# Editing an antibody Fv against an Hpt domain-containing protein

The starting design is an antibody Fv that sits across a mostly helical face of an Hpt domain-containing protein from Eubacteriales.

Target sequence: MCFSQLLVLIGVDAPDAVARFGGQEALLRRFLLKFPQDPTFGALDAAHNAGDIEALTRQVHTLKGVTANLGLAPLSRLAADYLAALRAGTPLSALDAQYQALCAEYRRVTEAIVQFSAGNPA

Starting design: VH: EVQLVQSGAEVKKPGSSVKVSCKASGGIFRRYVFSWVRQAPGQGLEWMGVIVPILDVANYAQKFQGRVTITADESTSTAYMELSSLRSEDTAVYYCARQRIGDSAFQYWGQGTLVTVSS VL: NFMLTQPHSVSESPGKTVTISCTRSSGSISSNPVQWYQQRPGSAPTTVIYENSKRPSGVPDRFSGSIDSSSNSASLTISGLKTEDEADYYCQSALTPFTPQVFGGGTKLTVL

The two are predicted to dock like this:
């Protein structure tokens, strides 16, 4: 799998994302390959399981920002929608499906990037 | 209270290196990106580069590529900028500035560090 | 990438209104948010406008920002000028926080 195929798989619009990085595909690649090492999702999941809404909201906001900047559009959309629901005071019990969709998309993206990295060692 | 506190002024000889620190307080360090911006006497603001601590990746202005290294130490909440092969035209006030990852503005700036390069 | 161009200086009398322009060289001014910073002598910059037209808490409403797609420019407008408004003003924009941050050359505002 080449990098352009990875971008399609994880929902990144290559022209838009490369343009965001000043036309530097190598820069986008360097940032994107580091995304699975981002501790945000682990902290987000821990806050969710503890019922700590304030911490969860902060972590979801960070995830939205990181994913938006990297061009991970489906994941960023899920994070944005979940964040909006949290800020609206929606109880976690009413958001289980949204949370599971966020987790599933995060896993899908990070597993694809990790597999790409393993097949394309630096 | 949010503060960015930079290391003190330095006087350097041409050809040497300088390392400026920027200690951040207030907020969670990994939520932010830290840029270094310099200002030569009587001149405008010039962006040098950024560290994205949550991803452990830096990006540099092309002008400084090869001479600048920007790093972060999360355990001390400190960002660093090191500039090597100093010349007299590197005399400037060096600022660190902080953005939340999802935002566009530098909401907080350090007080600045004067670096003077003289023979 | 793009450049942001500002006039070198502007001046106006107390109580009057001044507008400082910031023209983008390539791509649309509306594609990326524009910020404005005030810098008094010997001090670090402070934000007076972000995301084209928003004011941080504590910034008086006599500071306003706008963009104009036809001239491909942003504007900082300061009404009811006070002597304390005398400073250098910089516009700034960027594609993302992870990429080069572009500053205008700065405008010296003199209040006479």
């Amino acid at each position: 799998m080449c990098f352009s195929q990875l971008l399609v798989l994880i929902g990144v619009d290559a022209p838009d994302a490369v343009a965001r990085f000043g036309g530097q595909e190598a820069l986008l690649r360097r940032f994107l390959l580091k995304f699975p090492q981002d501790p945000t999702f682990g902290a987000l999941d821990a806050a969710h399981n503890a019922g700590d809404i304030e911490a969860l909201t902060r972590q979801v906001h960070t995830l939205k920002g990181v994913t938006a900047n990297l061009g991970l559009a489906p994941l960023s959309r899920l994070a944005a929608d979940y964040l909006a629901a949290l800020r609206a005071g929606t109880p976690l019990s009413a958001l289980d499906a949204q949370y599971q969709a966020l987790c599933a998309e995060y896993r899908r993206v990070t597993e694809a990037i990790v597999q790409f990295s393993a097949g394309n060692p630096a | 209270e949010v503060q960015l506190v930079q290391s003190g002024a330095e006087v350097k000889k041409p050809g040497s290196s300088v390392k400026v620190s920027c200690k951040a307080s207030g907020g969670i360090f990994r939520r932010y990106v830290f840029s270094w911006v310099r200002q030569a006497p009587g001149q405008g603001l010039e962006w040098m580069g950024v560290i994205v601590p949550i991803l452990d990746v830096a990006n540099y202005a092309q002008k400084f590529q090869g001479r600048v290294t920007i790093t972060a130490d999360e355990s001390t909440s400190t960002a660093y900028m090191e500039l090597s092969s100093l010349r007299s035209e590197d005399t400037a006030v060096y600022y660190c500035a902080r953005q939340r990852i999802g935002d566009s503005a530098f909401q907080y700036w350090g007080q600045g560090t004067l670096v003077t390069v003289s023979s | 990438n793009f450049m942001l161009t500002q006039p070198h200086s502007v001046s106006e009398s107390p109580g009057k209104t001044v507008t400082i322009s910031c023209t983008r060289s390539s791509g649309s001014i509306s594609s990326n948010p524009v910020q404005w910073y005030q810098q008094r002598p010997g001090s670090a910059p402070t934000t007076v406008i972000y995301e084209n037209s928003k004011r941080p808490s504590g910034v008086p409403d006599r500071f306003s920002g706008s963009i104009d797609s036809s001239s491909n420019s942003a504007s900082l407008t300061i009404s009811g000028l006070k002597t304390e408004d005398e400073a250098d003003y910089y516009c700034q924009s960027a594609l993302t926080p992870f990429t080069p941050q572009v500053f205008g050359g700065g405008t010296k505002l003199t209040v006479l």

Residues are numbered sequentially along each chain, not by an antibody scheme. CDR-H2 covers target Leu27, Arg30, Phe31 and Lys34 and extends to Asp38 and Pro39. In CDR-H3, VH Ile101 rests on target Gly65 and Val66, while CDR-H1 lies near target Pro39 and Arg58. CDR-L3 meets target Arg20, Phe21, Phe31 and Asn69.

Every structure and binding outcome here is computed, and nothing is measured. Each design edits the template, meaning the best design so far.

## VH A58R

VH Ala58, in CDR-H2, hydrogen-bonds through its backbone to target Arg30. By the model's reckoning, A58R is a weaker binder than the template, which stays unchanged.

The backbone bond survives, but VH Val52 loses contact with target Phe31, and VH Leu55 with target Lys34. A long cationic side chain may unsettle the loop beside this basic stretch of the target.

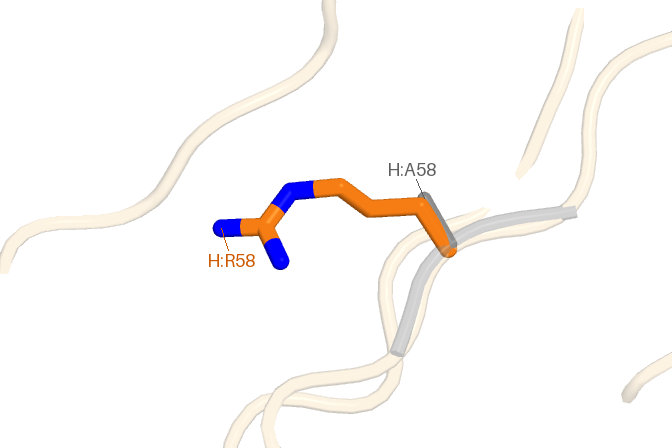
VH A58R, with the old side chain gray and the new one orange; target residues, blue in close-ups, are too distant to appear here. Here and below, any dashes link polar atoms that lie close in one sampled model; a bond that most other predictions lack is treated as absent in the text.

## VL T96N

VL Thr96, in CDR-L3, leans on target Arg20. The T96N design is predicted to gain a great deal of affinity and becomes the template.

Asn96 hydrogen-bonds to the backbone of target Asn69. VL Pro97 now also meets that residue, and VL Phe98 reaches target Leu70. The longer amide probably helps seat the whole loop against the helix.

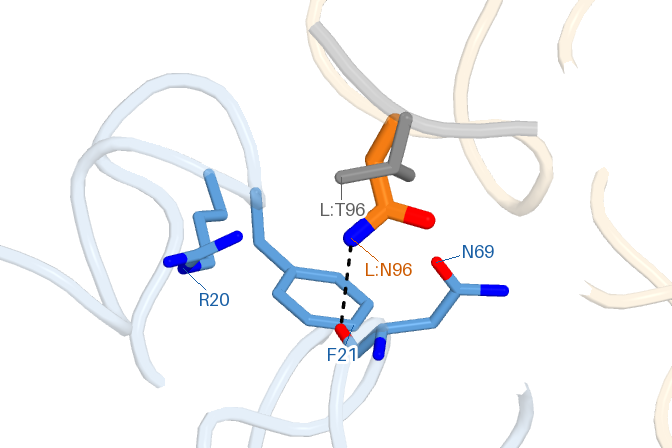
VL T96N beside target Arg20, Phe21 and Asn69.

## VH I54H

VH Ile54, in CDR-H2, lies against target Asp38 and Pro39. Assessed for binding to the target, I54H is predicted to hold less strongly than the template and is dropped.

His54 keeps target Asp38 but trades Pro39 for Val66. A flat, polar ring may fit this spot less well than a branched aliphatic chain.

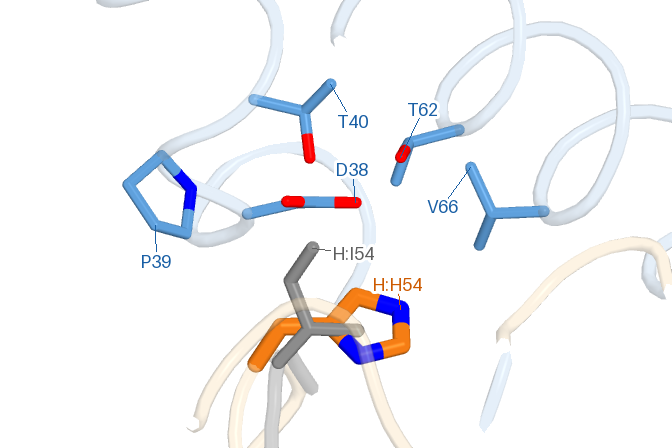
VH I54H among target Asp38, Pro39, Thr40, Thr62 and Val66.

## VL N96I

This edit replaces VL Asn96, which bonds to the backbone of target Asn69. Adding N96I is expected to make binding much weaker, so asparagine stays.

Ile96 still touches target Asn69, but its side chain cannot hydrogen-bond. In this template, the loop seems to depend on that polar anchor.

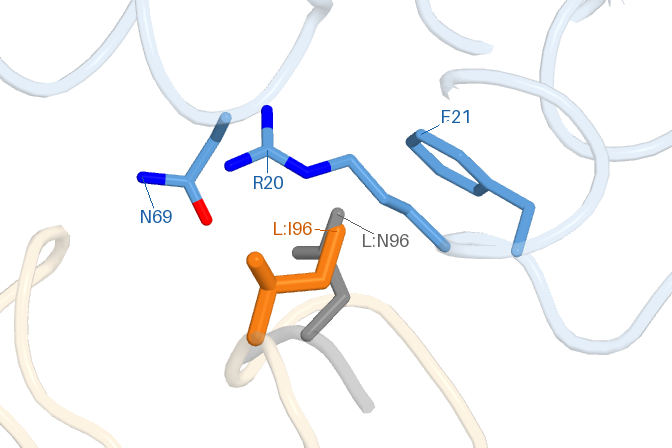
VL N96I with target Arg20, Phe21 and Asn69.

## VH R31N

VH Arg31, in CDR-H1, presses against target Arg58, bringing positive charges together. The model rates R31N a stronger binder than the template, and the edit is carried forward.

Asn31 sits against target Thr62 and hydrogen-bonds to it. Relief of repulsion and the new bond plausibly both contribute, though this design cannot separate them.

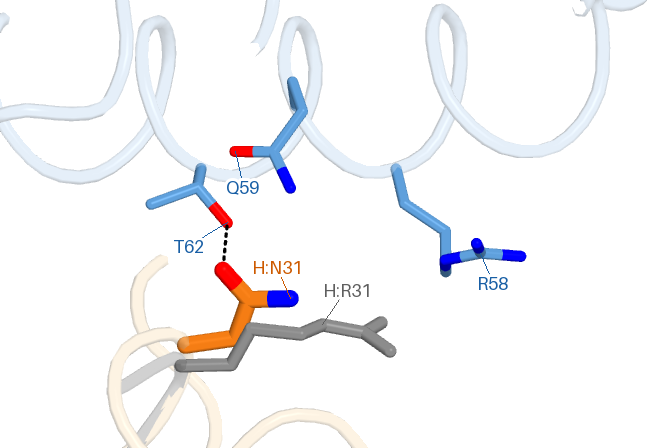
VH R31N near target Arg58, Gln59 and Thr62.

## VL N96Y

In the updated template's structure, VL Asn96 only grazes target Arg20, Phe21 and Asn69. The N96Y design is predicted to keep about the same affinity and is not adopted.

Tyr96 spreads over target Arg20, Ala68 and Asn69, and CDR-H3 gains hydrogen bonds to target Arg58 and His61. Meanwhile, CDR-H2 rearranges its contacts and loses the backbone bond to target Arg30. Gains and losses may cancel.

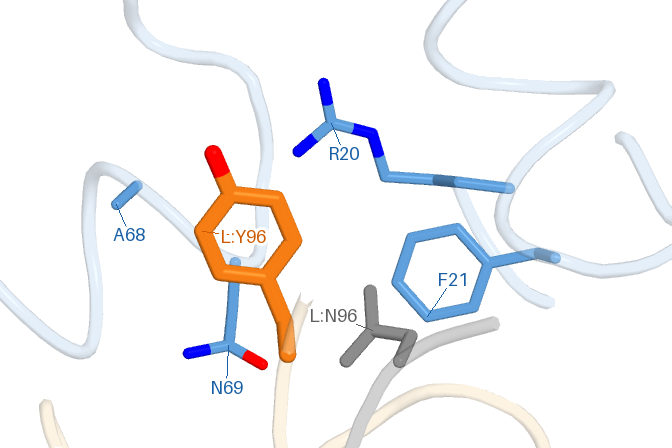
VL N96Y with target Arg20, Phe21, Ala68 and Asn69.

## VH I101L

VH Ile101 covers target Gly65 and Val66, and its backbone bonds to target His61. When binding is assessed in the model, I101L holds about as strongly as the template, which retains isoleucine.

Leu101 covers the same patch without the backbone bond. Either aliphatic shape appears adequate for the shallow surface that glycine leaves on a helix.

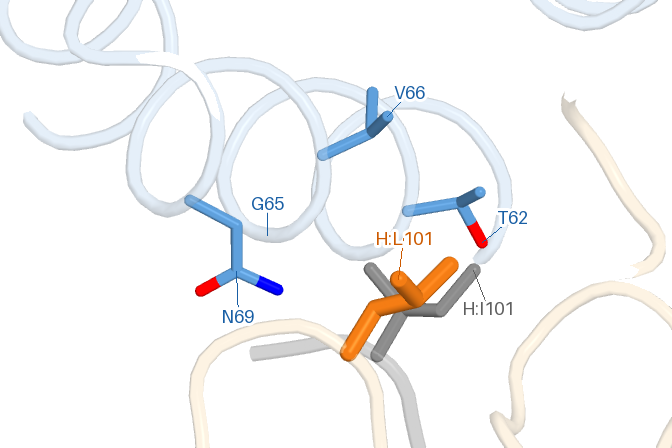
VH I101L facing target Thr62, Gly65, Val66 and Asn69.

## VL F98I

VL Phe98, in CDR-L3, nestles among target Phe21, Phe31, Asn69 and Leu70. Introducing F98I is expected to weaken binding, and the template stands.

Ile98 no longer reaches target Leu70. VL Pro97 also comes away from target Asn69, and VH Ile101 from target Gly65. New VH hydrogen bonds form elsewhere, but apparently cannot make up for the ring that fills this hydrophobic site.

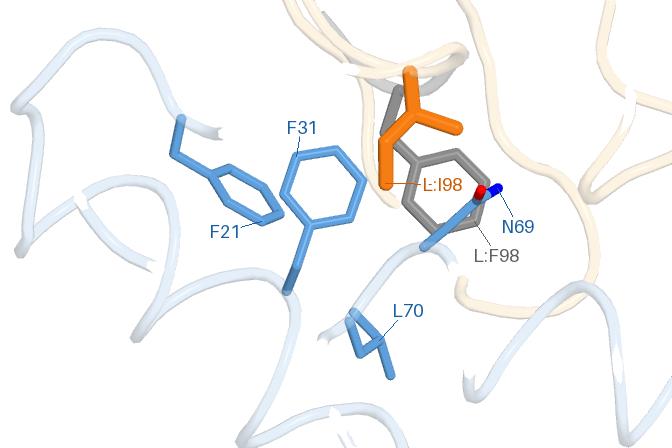
VL F98I among target Phe21, Phe31, Asn69 and Leu70.

## VL P97D

VL Pro97, in CDR-L3, rests on target Asn69. By the model's estimate, P97D is a stronger binder, and it becomes the template.

Asp97 keeps that contact and adds hydrogen bonds to Asn69 through both backbone and side chain. Replacing proline frees a backbone NH, which probably suits this polar partner. CDR-H3 may contribute too: VH Arg100 now bonds to target His61 and the Arg58 backbone, and VH Asp103 to the same histidine.

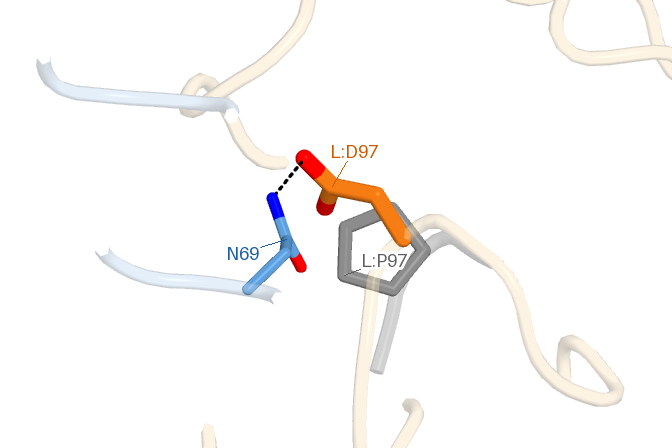
VL P97D next to target Asn69.

## VH I54R

VH Ile54 now rests on target Asp38. The I54R design is predicted to lose affinity and is set aside.

Arg54 forms a salt bridge with target Asp38, bonds to Thr40 and touches Thr62, but VH Arg100 loses its bond to that threonine. As with histidine, a larger polar group may cost more in fit and desolvation than its contacts repay.

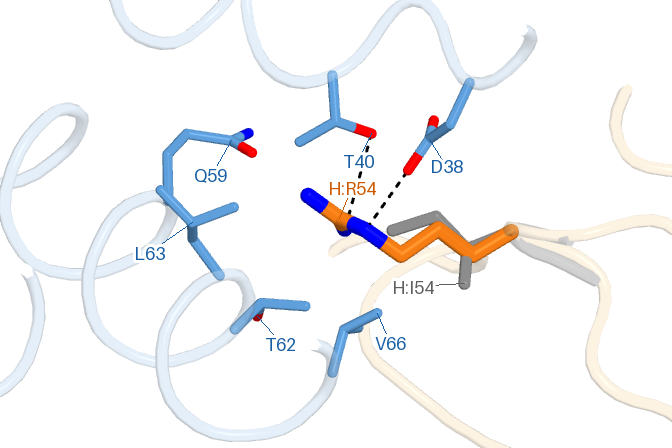
VH I54R with target Asp38, Thr40, Gln59, Thr62, Leu63 and Val66.

## VH G102R

VH Gly102, in CDR-H3, makes only glancing contact with target Gly65 and Asn69. Assessed against the target, G102R is computed to bind far less strongly than the template, so glycine stays.

Arg102 lies along target Gly65, Ala68 and Asn69, while VH Arg100 again loses its bond to target Thr62. The loop probably needs glycine's small size or backbone freedom this close to the helix.

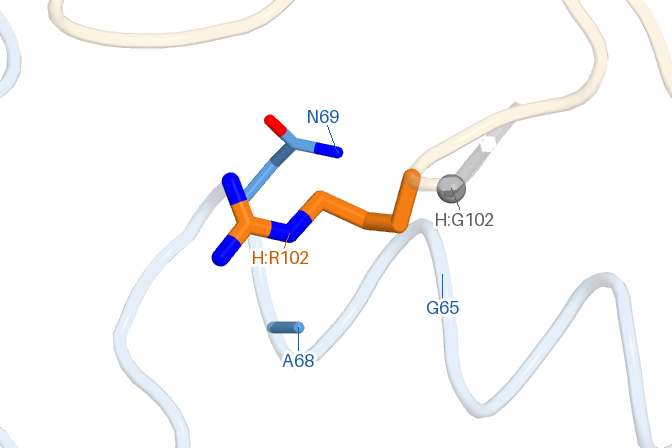
VH G102R beside target Gly65, Ala68 and Asn69.

## VH N31D

VH Asn31 hydrogen-bonds to target Thr62. Adding N31D should make little difference to predicted binding, and the template keeps asparagine.

Asp31 preserves the bond and adds a salt bridge to target Arg58, perhaps offset by the cost of desolvating the charges. What seems to matter is shared by both residues: no positive charge, and a short polar reach to target Thr62.

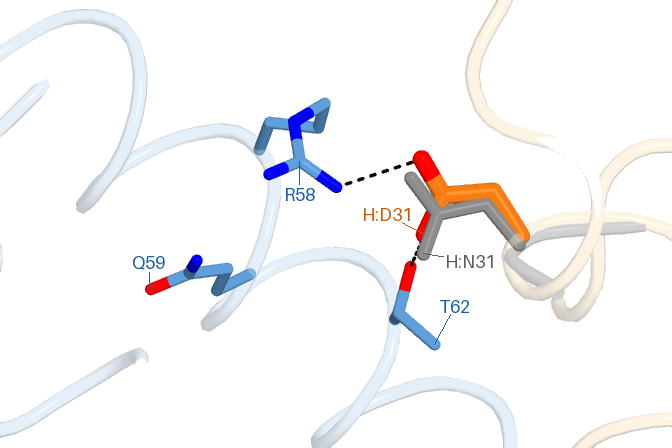
VH N31D near target Arg58, Gln59 and Thr62.

## VL T99W

VL Thr99, in CDR-L3, touches target Phe21. The model reckons T99W a far weaker binder than the template, and the edit is discarded.

Trp99 reaches both Phe21 and Phe31 of the target. However, VL Asn96 and Phe98 lose target Phe21, and VL Asp97 loses a hydrogen bond to target Asn69. The bulky indole likely crowds its neighbours out of place.

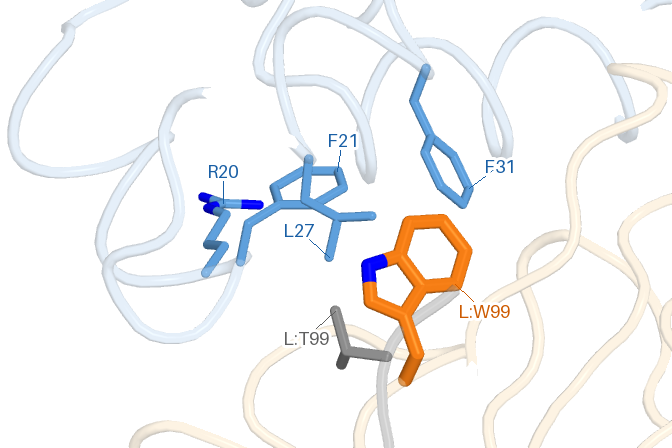
VL T99W among target Arg20, Phe21, Leu27 and Phe31.

## VL N96I alongside VH Asn31 and VL Asp97

In the current template, VL Asn96 contacts target Phe21 and Asn69 and bonds to the latter's backbone. Here N96I is predicted to keep roughly the template's affinity, and it is not carried forward.

Ile96 lies against target Arg20, Ala68 and Asn69. VL Phe98 gains target Val66 and a backbone bond to Asn69, while VH gives up bonds to target Arg30 and His61. The contrast with the earlier large loss suggests that VL Asp97 now secures the loop, making the Asn96 bond dispensable.

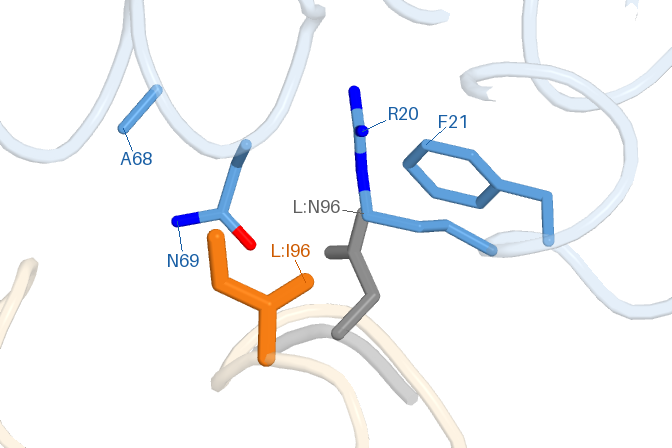
VL N96I with target Arg20, Phe21, Ala68 and Asn69.

## VH I28H

VH Ile28, in CDR-H1, just brushes target Gln59. In the computed assessment, I28H binds about as strongly as the template, which is retained.

His28 meets target Arg58 and hydrogen-bonds to it. At the rim of the interface, competition from water may leave such a bond with little net value.

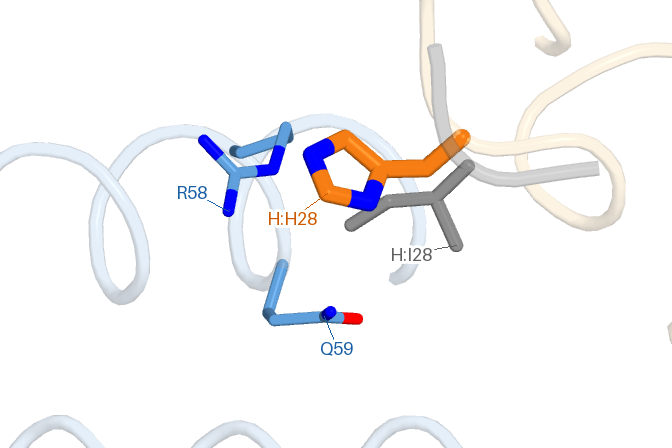
VH I28H near target Arg58 and Gln59.

## VH R31N with VL T96N/P97D

The best design carries VH R31N and VL T96N/P97D. It is predicted to bind far better than the starting design, and its interface is modelled with confidence.

Final design: VH: EVQLVQSGAEVKKPGSSVKVSCKASGGIFRNYVFSWVRQAPGQGLEWMGVIVPILDVANYAQKFQGRVTITADESTSTAYMELSSLRSEDTAVYYCARQRIGDSAFQYWGQGTLVTVSS VL: NFMLTQPHSVSESPGKTVTISCTRSSGSISSNPVQWYQQRPGSAPTTVIYENSKRPSGVPDRFSGSIDSSSNSASLTISGLKTEDEADYYCQSALNDFTPQVFGGGTKLTVL

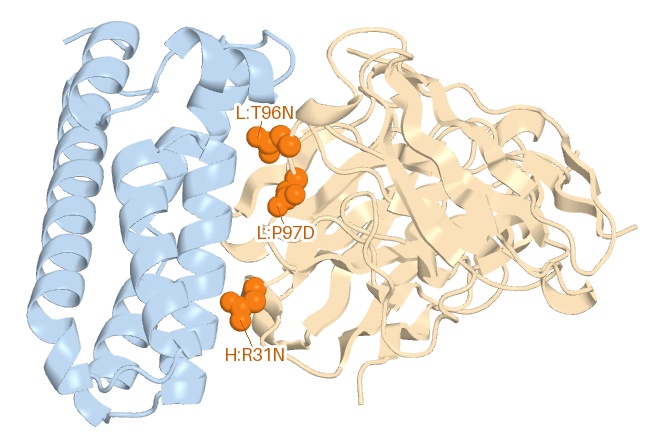
The final complex, with the target pale blue, the binder pale orange and the side chains that differ from the start as orange spheres.

## What this target wants from a binder

The predictions favor a CDR-L3 that combines aromatic packing with hydrogen bonds to target Asn69. VL Phe98 fills the site formed by target Phe21, Phe31 and Leu70, while VL Asn96 and Asp97 supply the bonds. The demands on VL position 96 depend on context, since later templates tolerate tyrosine or isoleucine there.

In VH, the predictions favor asparagine or aspartate at position 31 to meet target Thr62, isoleucine at 54, isoleucine or leucine at 101 over target Gly65 and Val66, and glycine at 102. The best design also keeps CDR-H2 against target Phe31 and Lys34, and has VH Arg100 and Asp103 bonded to target His61, although neither is edited directly.

They disfavor arginine at VH 31, 54, 58 or 102, histidine at VH 54, isoleucine in place of the ring at VL 98, and tryptophan at VL 99. A bulkier side chain that gains contacts of its own while disturbing those of its neighbours often lowers predicted affinity.